# Tuning a nanobody against a dioxygenase ferredoxin

The target is the ferredoxin subunit of a bifunctional 3-phenylpropionate/cinnamic acid dioxygenase from a Deltaproteobacteria bacterium.

Target sequence: MLIKACRTDQLKPGEALRLNMTPPVAVYRLNDGYYATEDTCTHAQASLAAGDIDLEECTVECPYHASLFDIRTGHVLSLPASRPLKTYPVKVVDNEVFVEVS

Starting nanobody sequence: QVQLQESGGGLVQTGGSLRLSCKASGRTFSIKAMAWSRQAPGKQREFVASISWDVGAEYYSGSVKGRFTVSRDNAKETVYLQMNDLKPEDSAVYYCAAGEKDGLIKDEEDADYWGRGTQVTVSS

A model of the two together, with the target as the first chain:
């Protein structure tokens, strides 16, 4: 099932948006494309779409406790988070960004 | 024709909160996205939050992410902006915008309808 997130020109490198679904999903624009993970930080009830993105390292930092995650893989890069984020495939079709869920 | 009416603005101290409302009326079935922009004197308009109608995609500008939350109530045809941890630089007239195109509203070309604005003033 594909969910349309945005048009390609609506998300610049270093920006993210939140899909308000259950569970919520964060969609990120990096220099090499678009990526998606679960939006809720695994340590706290924080939105990763509101987190700080490092384009060079391809990381997002949780806004509450500075847990660091690899955006491409969902891997935890720093404490206090200890569980990886679920990731979702992203497809770009006709200048539209889609997230594949289930 | 769609009409948009903002409410909820006012004076608040630094660190405080406000909740803005924007009620849509008229031929609202055509709306695909809504957004909040703001403009302070001598400054360019800034789109601070946007929400799409279909999937509920939420975008926030870097200046407000983590502090502001956009939400919608489709039954009341209303979108809200919850503004927390307000700062003096958040002082502006806040405008609601709506668009008939799919996607988000991130600039003036995306918006088809505008509200009249509500003043938010954050004091030191």
């Amino acid at each position: 099932m594909l969910i349309k997130a945005c048009r390609t020109d609506q998300l610049k490198p270093g920006e993210a948006l939140r899909l308000n679904m259950t569970p919520p999903v964060a969609v990120y624009r990096l220099n090499d494309g678009y990526y998606a993970t679960e939006d809720t930080c695994t340590h706290a009830q924080a939105s990763l779409a509101a987190g700080d993105i490092d384009l060079e390292e391809c990381t997002v930092e949780c806004p509450y406790h500075a847990s660091l995650f690899d955006i491409r893989t969902g891997h935890v890069l720093s404490l206090p988070a200890s569980r990886p984020l679920k990731t979702y495939p992203v497809k770009v079709v006709d200048n539209e960004v889609f997230v594949e869920v289930s | 024709q769609v009409q948009l009416q903002e409410s909820g603005g006012g004076l608040v101290q630094t660190g405080g909160s406000l909740r803005l409302s924007c009620k849509a009326s008229g031929r609202t079935f055509s709306i695909k996205a809504m957004a909040w922009s703001r403009q302070a004197p001598g400054k360019q308009r800034e789109f601070v939050a946007s929400i799409s109608w279909d999937v509920g995609a939420e975008y926030y500008s870097g200046s407000v992410k983590g502090r502001f939350t956009v939400s919608r109530d489709n039954a009341k045809e209303t979108v809200y902006l919850q503004m927390n941890d307000l700062k003096p630089e958040d002082s502006a007239v806040y405008y609601c915008a709506a668009g008939e195109k799919d996607g988000l509203i991130k600039d003036e070309e995306d918006a088809d309808y505008w509200g009249r604005g509500t003043q938010v003033t954050v004091s030191s």

Residues are numbered sequentially along each chain, not by an antibody scheme. The site lies mostly near the target's N-terminus, on two stretches of strand, Ile3 to Arg7 and Glu15 to Leu19. Around them are target Gln10, Leu11, Asn20 and a patch from Ala49 to Asp52. The nanobody reaches this surface with its CDR2 and CDR3 loops and framework Lys65.

Every complex described here is a computer model, and every binding outcome is a prediction rather than a measurement. Each mutant is made from, and compared with, the best design so far.

## Glu58→Ser/Lys106→Arg

In CDR2, Glu58 pairs with target Arg18 through both backbone and salt bridge, and rests against target Asn20. In CDR3, Lys106 hydrogen-bonds to the backbone of target Gln10 and forms a salt bridge with target Glu15. The mutant is predicted to bind far worse, with no reliable placement on the target. Serine cannot keep the salt bridge, a plausible cause, though the bulkier arginine may contribute.

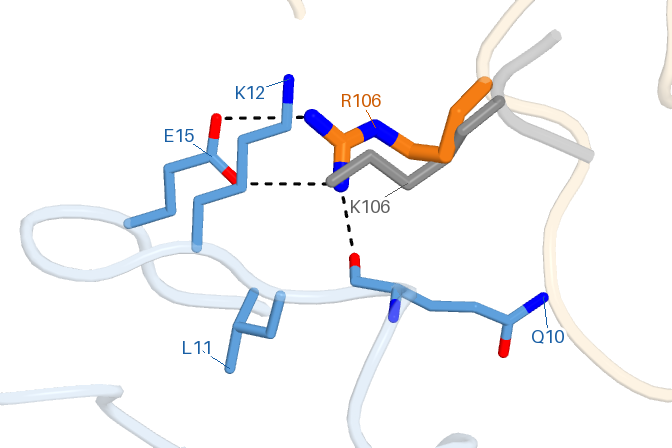
Lys106→Arg beside target Gln10, Lys12 and Glu15, with the old side chain gray, the new one orange and target residues blue. Dashes in these pictures mark polar contacts in a single prediction; some don't hold up in repeat predictions, and the text doesn't count them.

## Gly56→Ser/Asp110→Asn

Gly56 in CDR2 makes a backbone hydrogen bond with target Asn20, while Asp110 in CDR3 forms a salt bridge with target Arg7. Changing both is predicted to be very harmful, and the model finds no convincing complex. Asparagine removes the charge, and serine may restrict a backbone that needs glycine's freedom.

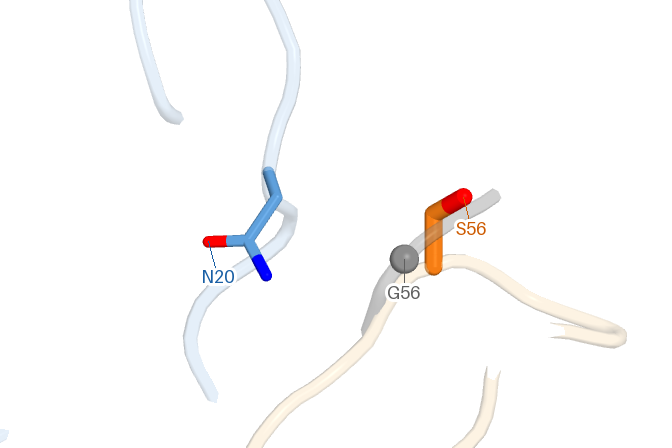
Gly56→Ser next to target Asn20.

## Gly56→Arg/Asp110→Gly

The same partners of target Asn20 and Arg7 now receive a long side chain and none at all, respectively. The predicted effect is strongly negative, again without a dependable pose. Both mutants at this pair give up the glycine and the acid together, so the two losses cannot be separated.

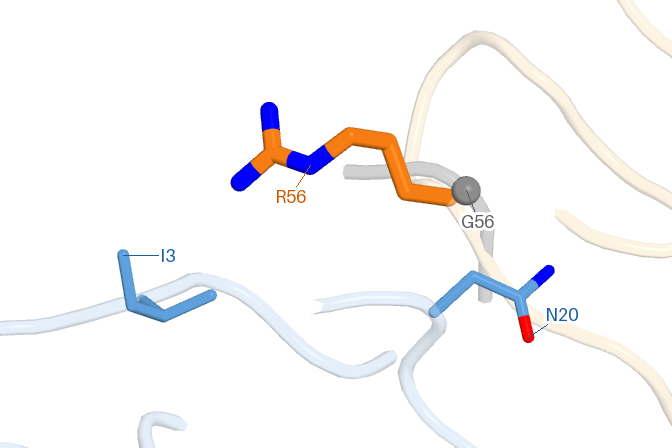
Gly56→Arg with target Ile3 and Asn20.

## Asp102→Asn/Leu104→Phe

In CDR3, Asp102 forms a salt bridge with target Lys4 and a backbone hydrogen bond to target Arg7. The backbone of Leu104 bonds to target Gln10. This mutant is predicted to bind much worse and has no trustworthy pose. The lost charge, a ring too large for its space, or both could be responsible.

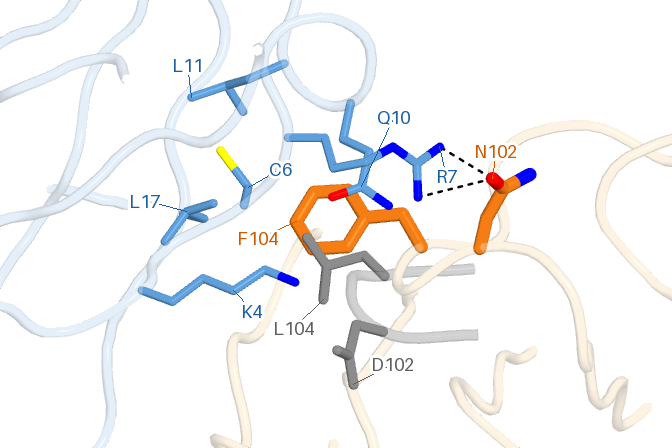
Asp102→Asn/Leu104→Phe among target Lys4, Cys6, Arg7, Gln10 and Leu17.

## Ala57→Trp/Glu58→Val

Ala57 in CDR2 only grazes target Ala5 and Leu17 to Leu19, while its neighbor Glu58 holds target Arg18. The pair is predicted to be highly harmful, leaving the binding geometry uncertain. Valine forfeits the salt bridge, and tryptophan may push the loop off the target's strand.

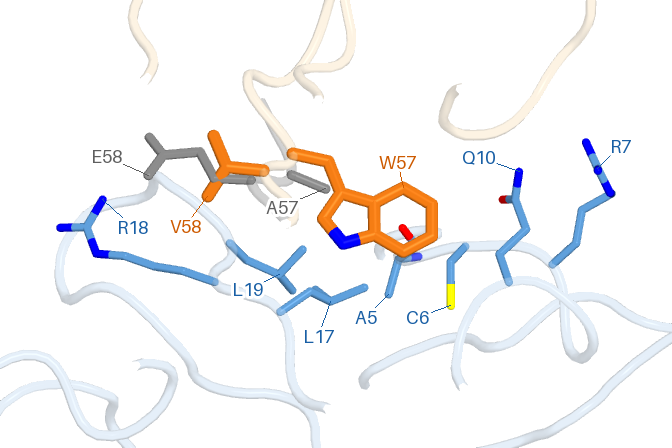
Ala57→Trp/Glu58→Val laid onto the earlier design's pose, near target Ala5, Leu17, Arg18 and Leu19.

## Tyr59→Trp/Gly103→Asp/Leu104→Arg

Tyr59 in CDR2 lies against target Glu15 and hydrogen-bonds to it. Gly103 brushes target Lys4 and Gln10, and Leu104 bonds to that glutamine through its backbone. The predicted effect is severely negative, with no credible complex. A larger ring and two new charges arrive together, and any of them might fit poorly.

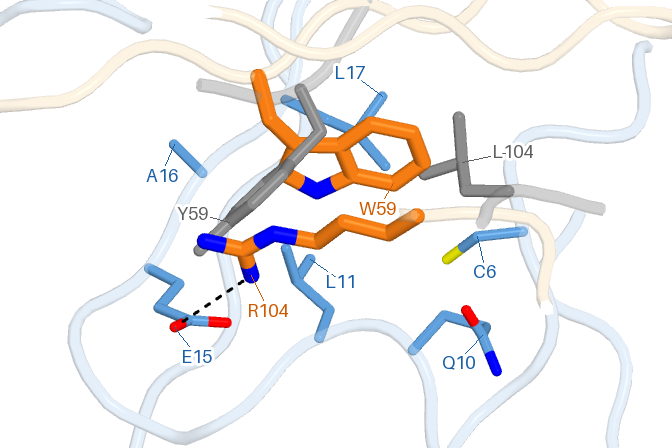
Tyr59→Trp and Leu104→Arg near target Cys6, Gln10, Leu11, Glu15 and Leu17.

## Glu58→Arg/Tyr59→Phe/Asp102→Leu

The original residues engage target Arg18, Glu15 and Lys4, in that order. The mutant is predicted to bind far worse and cannot be placed with confidence. It removes two acids facing basic target residues and puts a positive charge opposite target Arg18, so electrostatics is a likely explanation.

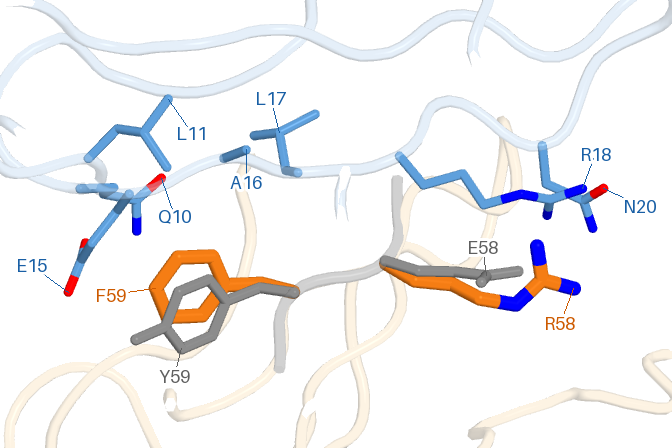
Glu58→Arg and Tyr59→Phe laid onto the earlier design's pose, with target Leu11, Glu15, Arg18 and Asn20.

## Tyr59→Phe

Made alone, this change removes just the hydroxyl from the ring that bonds to target Glu15. It is predicted to be helpful, and the mutant becomes the best design so far.

Phe59 loses the hydrogen bond but still lies against target Glu15, and now meets target Leu11 too. Nonpolar contact with the leucine probably outweighs a polar bond that has to compete with water. The result also suggests that the previous mutant suffered from its other changes: a useful change can hide in a poor combination.

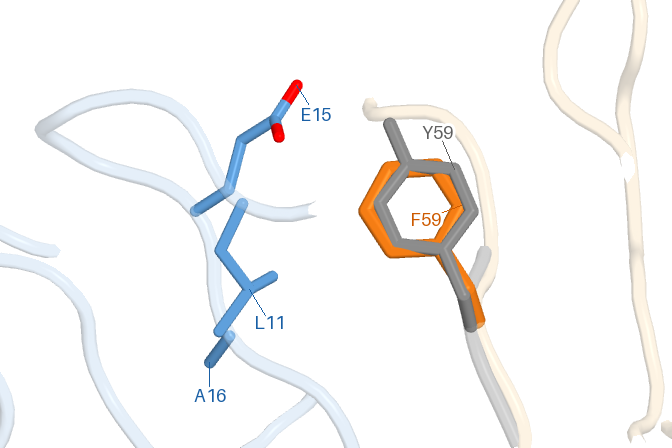
Tyr59→Phe beside target Leu11, Glu15 and Ala16.

## Ser52→Thr/Lys101→Arg/Gly103→Thr

Neither Ser52 in CDR2 nor Lys101 in CDR3 touches the target consistently, and Gly103 only skims target Arg7 and Gln10. The mutant is predicted to bind better, so all three changes are carried forward.

Thr103 hydrogen-bonds to both target Arg7 and Gln10. Thr52 stays out of contact, and Arg101 approaches target Arg7 despite their like charges. The bond from Gly56 to target Asn20 and the salt bridge from Asp110 to target Arg7, which had lapsed in the Phe59 model, return. The backbone bond of Asp102 moves from target Arg7 to Lys4. Threonine's new bonds are an appealing explanation, but no change is isolated here.

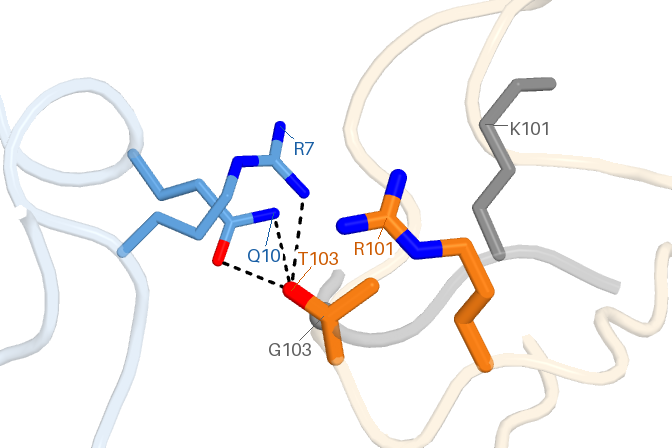
Gly103→Thr and Lys101→Arg with target Arg7 and Gln10.

## Ala57→Thr/Thr103→Asn

Ala57 lightly touches the strand around target Leu17, and Thr103 bridges target Arg7 and Gln10. The predicted effect is negative. Thr57 gains contact with target Leu17 and Leu19, and Glu58 settles against target Arg18. Asn103 bonds to and leans on target Arg7 but lets go of Gln10. That lost bond, or a hydroxyl placed among leucines, may cost more than the added contact returns.

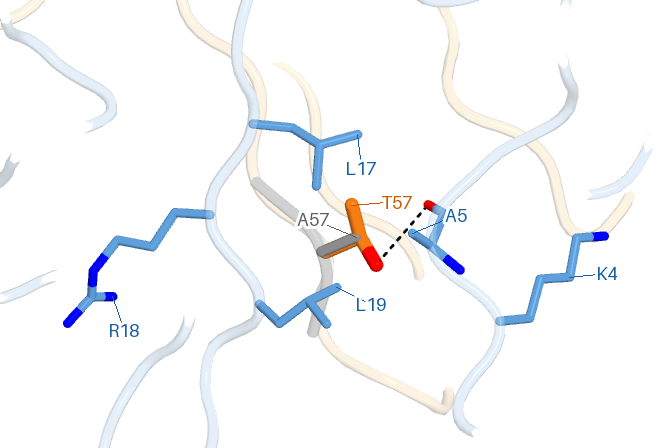
Ala57→Thr near target Ala5, Leu17, Arg18 and Leu19.

## Phe59→Tyr/Leu104→Tyr/Asp112→Ser

Phe59 rests on target Leu11 and Glu15, the Leu104 backbone bonds to target Gln10, and Asp112 in CDR3 has no lasting contact. Together the changes are predicted to be very harmful, and no reliable pose emerges. The starting design docked with Tyr59, so suspicion falls more on the other two, particularly a second aromatic ring tried at 104.

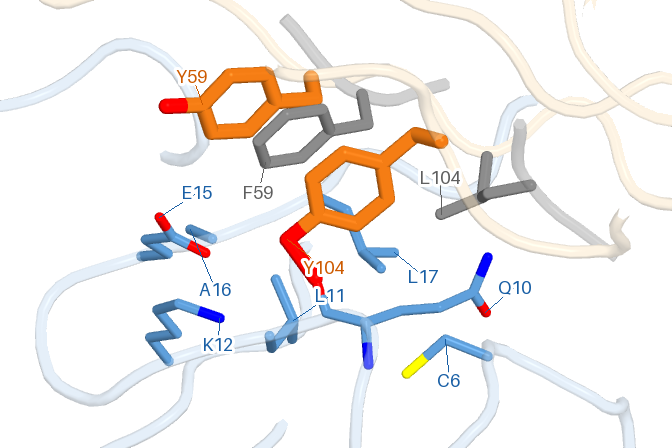
Leu104→Tyr and Phe59→Tyr among target Cys6, Gln10, Leu11, Glu15 and Leu17.

## Phe59→Tyr/Arg101→Gly/Lys106→Arg

Phe59 contacts target Leu11 and Glu15, Arg101 sits near target Arg7, and Lys106 links target Gln10 and Glu15. This mutant is predicted to bind worse. Tyr59 regains its bond to target Glu15 but leaves Leu11, and Gly101 loses touch with the target. Arg106 keeps lysine's polar bonds without its snug fit against target Gln10. Undoing the helpful change at 59 probably explains part of the decline.

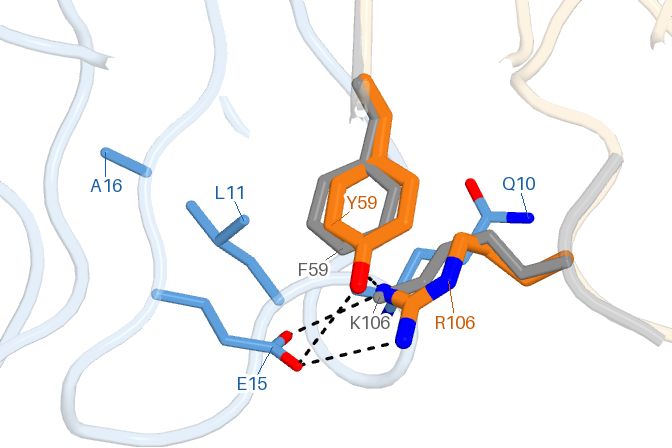
Lys106→Arg and Phe59→Tyr with target Gln10, Leu11 and Glu15.

## Lys106→Asn/Asp110→Thr

These CDR3 residues make salt bridges with target Glu15 and Arg7, respectively. The predicted effect is strongly negative. Asn106 hardly reaches target Gln10 and Thr110 has no stable partner, while Arg101 and Thr103 also lose their contacts with target Arg7. Short, neutral side chains seem unable to hold the loop to these charged residues.

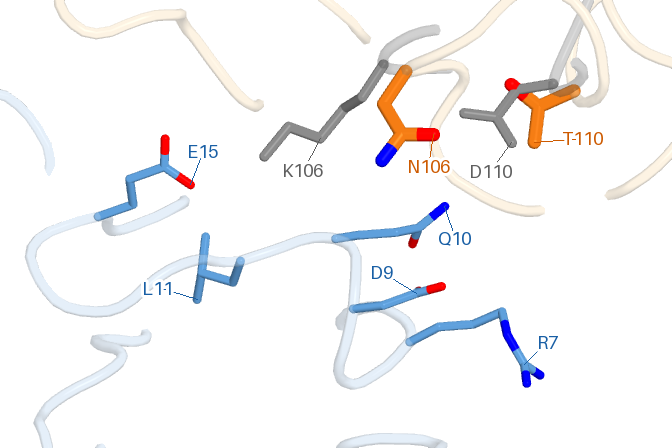
Lys106→Asn/Asp110→Thr near target Arg7, Gln10 and Glu15.

## Trp53→Leu/Leu104→Ile

Trp53 in CDR2 has no consistent target contact, and Leu104 contributes its backbone bond to target Gln10. The pair is predicted to be helpful, giving a new best design so far.

Ile104 keeps that bond and adds close contact with target Cys6 and Gln10, although Thr103 loses its bond to target Arg7. Isoleucine branches nearer the backbone than leucine, which may suit this spot. Leu53 stays off the target, but an indirect contribution remains possible.

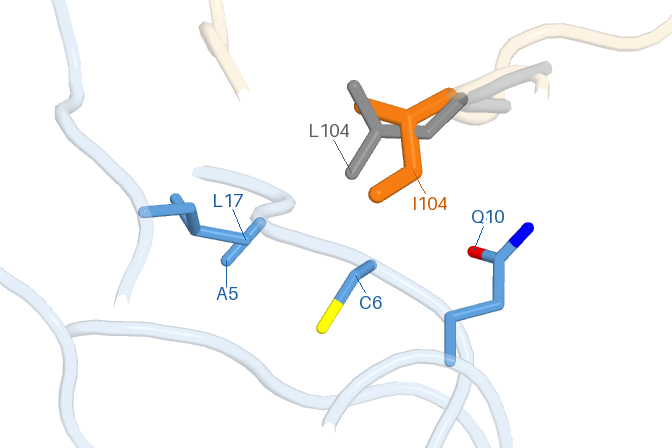
Leu104→Ile beside target Ala5, Cys6, Gln10 and Leu17.

## Thr103→Gly/Ile104→Leu

Thr103 hydrogen-bonds to target Gln10, and Ile104 nestles against target Cys6 and Gln10. Restoring both starting residues is predicted to be very harmful. The threonine's bond and the isoleucine's close fit disappear, as do the links from Asp110 to target Arg7 and from the Asp102 backbone to target Lys4. A salt bridge from Asp102 to that lysine and a contact from Phe59 to target Ala16 do not compensate. The two residues may jointly position CDR3.

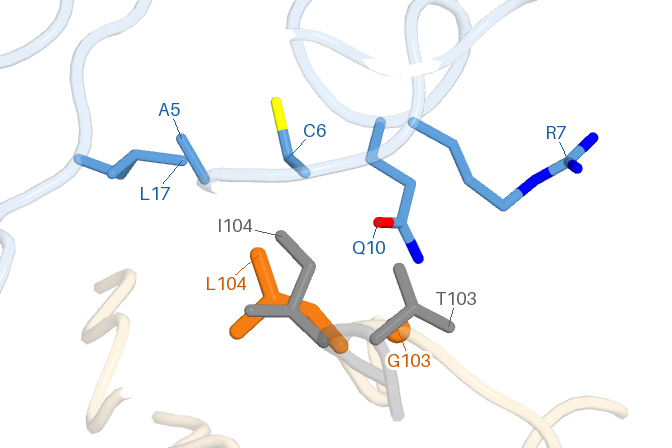
Thr103→Gly/Ile104→Leu with target Cys6, Arg7, Gln10 and Leu17.

## Asp110→Ala

This single change removes the carboxylate paired with target Arg7. The mutant is predicted to bind worse. Ala110 makes no regular contact, and Ile104 slips away from target Cys6, though Phe59 picks up target Ala16. The salt bridge appears to help steady the loop. The penalty is smaller than in the earlier double changes involving 110, hinting that their other changes mattered too.

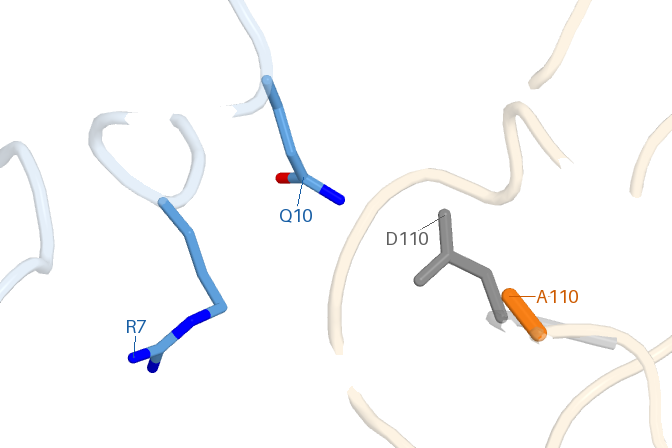
Asp110→Ala near target Arg7 and Gln10.

## Gly56→Tyr/Phe59→Asn/Asp110→His

Gly56 bonds to target Asn20, Phe59 now covers target Leu11, Glu15 and Leu17, and Asp110 pairs with target Arg7. The predicted effect is severely negative, with no dependable complex. Beyond the lost acid, a small polar residue at 59 probably cannot cover the leucines, and tyrosine may distort the backbone at 56.

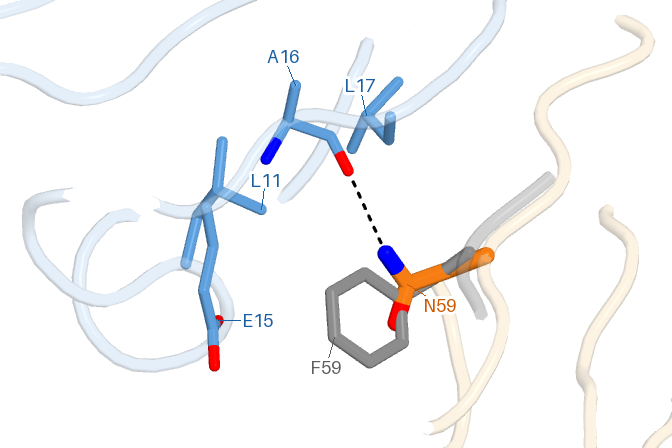
Phe59→Asn beside target Leu11, Glu15 and Leu17.

## Ala57→Ile/Phe59→Val/Asp110→Ile

Ala57 and Phe59 both lie by target Leu17, while Asp110 holds target Arg7. The mutant is predicted to bind much worse, and its placement is uncertain. Hydrophobicity alone seems insufficient: valine lacks the ring's reach, and isoleucine may crowd position 57 and cannot form a salt bridge at 110.

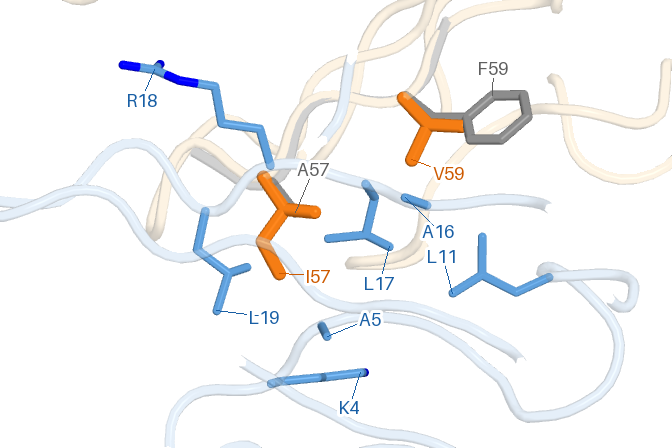
Ala57→Ile and Phe59→Val laid onto the earlier design's pose, near target Ala5, Leu11, Leu17 and Leu19.

## Asp102→Ser

At this stage, the only steady contact of Asp102 is a backbone hydrogen bond to target Lys4. The change is predicted to be highly harmful. Ser102 keeps that bond, so the contacts do not explain the result. The acid may attract nearby target Lys4 and Arg7, or help shape its own loop.

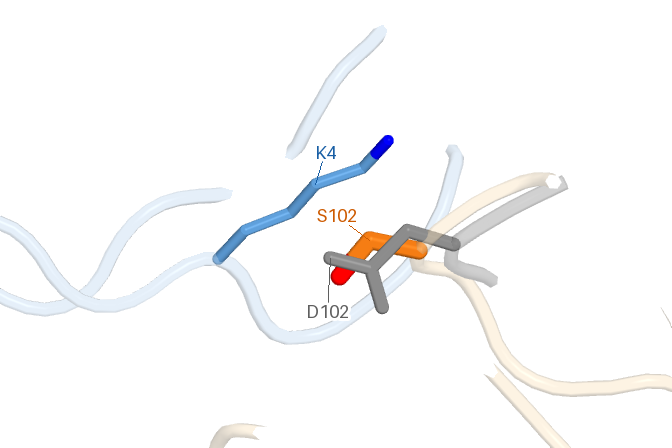
Asp102→Ser next to target Lys4.

## What this target wants from a binder

The best design overall carries Ser52→Thr/Trp53→Leu/Tyr59→Phe/Lys101→Arg/Gly103→Thr/Leu104→Ile. It is predicted to bind far better than the start, with a confidently modeled interface.

Final nanobody sequence: QVQLQESGGGLVQTGGSLRLSCKASGRTFSIKAMAWSRQAPGKQREFVASITLDVGAEFYSGSVKGRFTVSRDNAKETVYLQMNDLKPEDSAVYYCAAGERDTIIKDEEDADYWGRGTQVTVSS

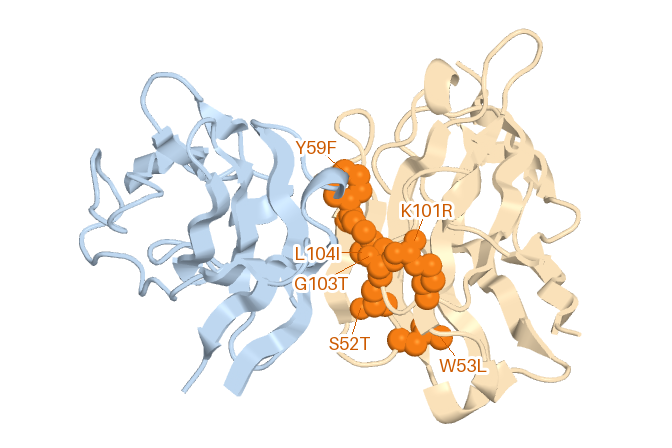
The whole final complex, with the target pale blue, the binder pale orange and side chains that differ from the start as orange spheres.

In CDR2, the predictions favor phenylalanine at 59 over target Leu11, Glu15 and Leu17. They also favor keeping Gly56 by target Asn20, a small Ala57, and Glu58 paired with target Arg18, although these three were only changed in combinations. Val55 against target Ile3 and framework Lys65 against target Ala50 and Gly51 complete the interface but were never varied.

In CDR3, the predictions favor aspartate at 102 and 110, near target Lys4 and Arg7, each supported by a single change. Combined changes point to Thr103 bonding to target Gln10, Ile104 fitting against target Cys6, and Lys106 reaching target Glu15. The separate worth of Thr52, Leu53 and Arg101 is unresolved.

Above all, the predictions argue against removing the acids that face the target's basic residues. With less certainty, they discourage side chains at 56, bulk at 57, aromatic or charged residues at 104, and short replacements at 59 or 106.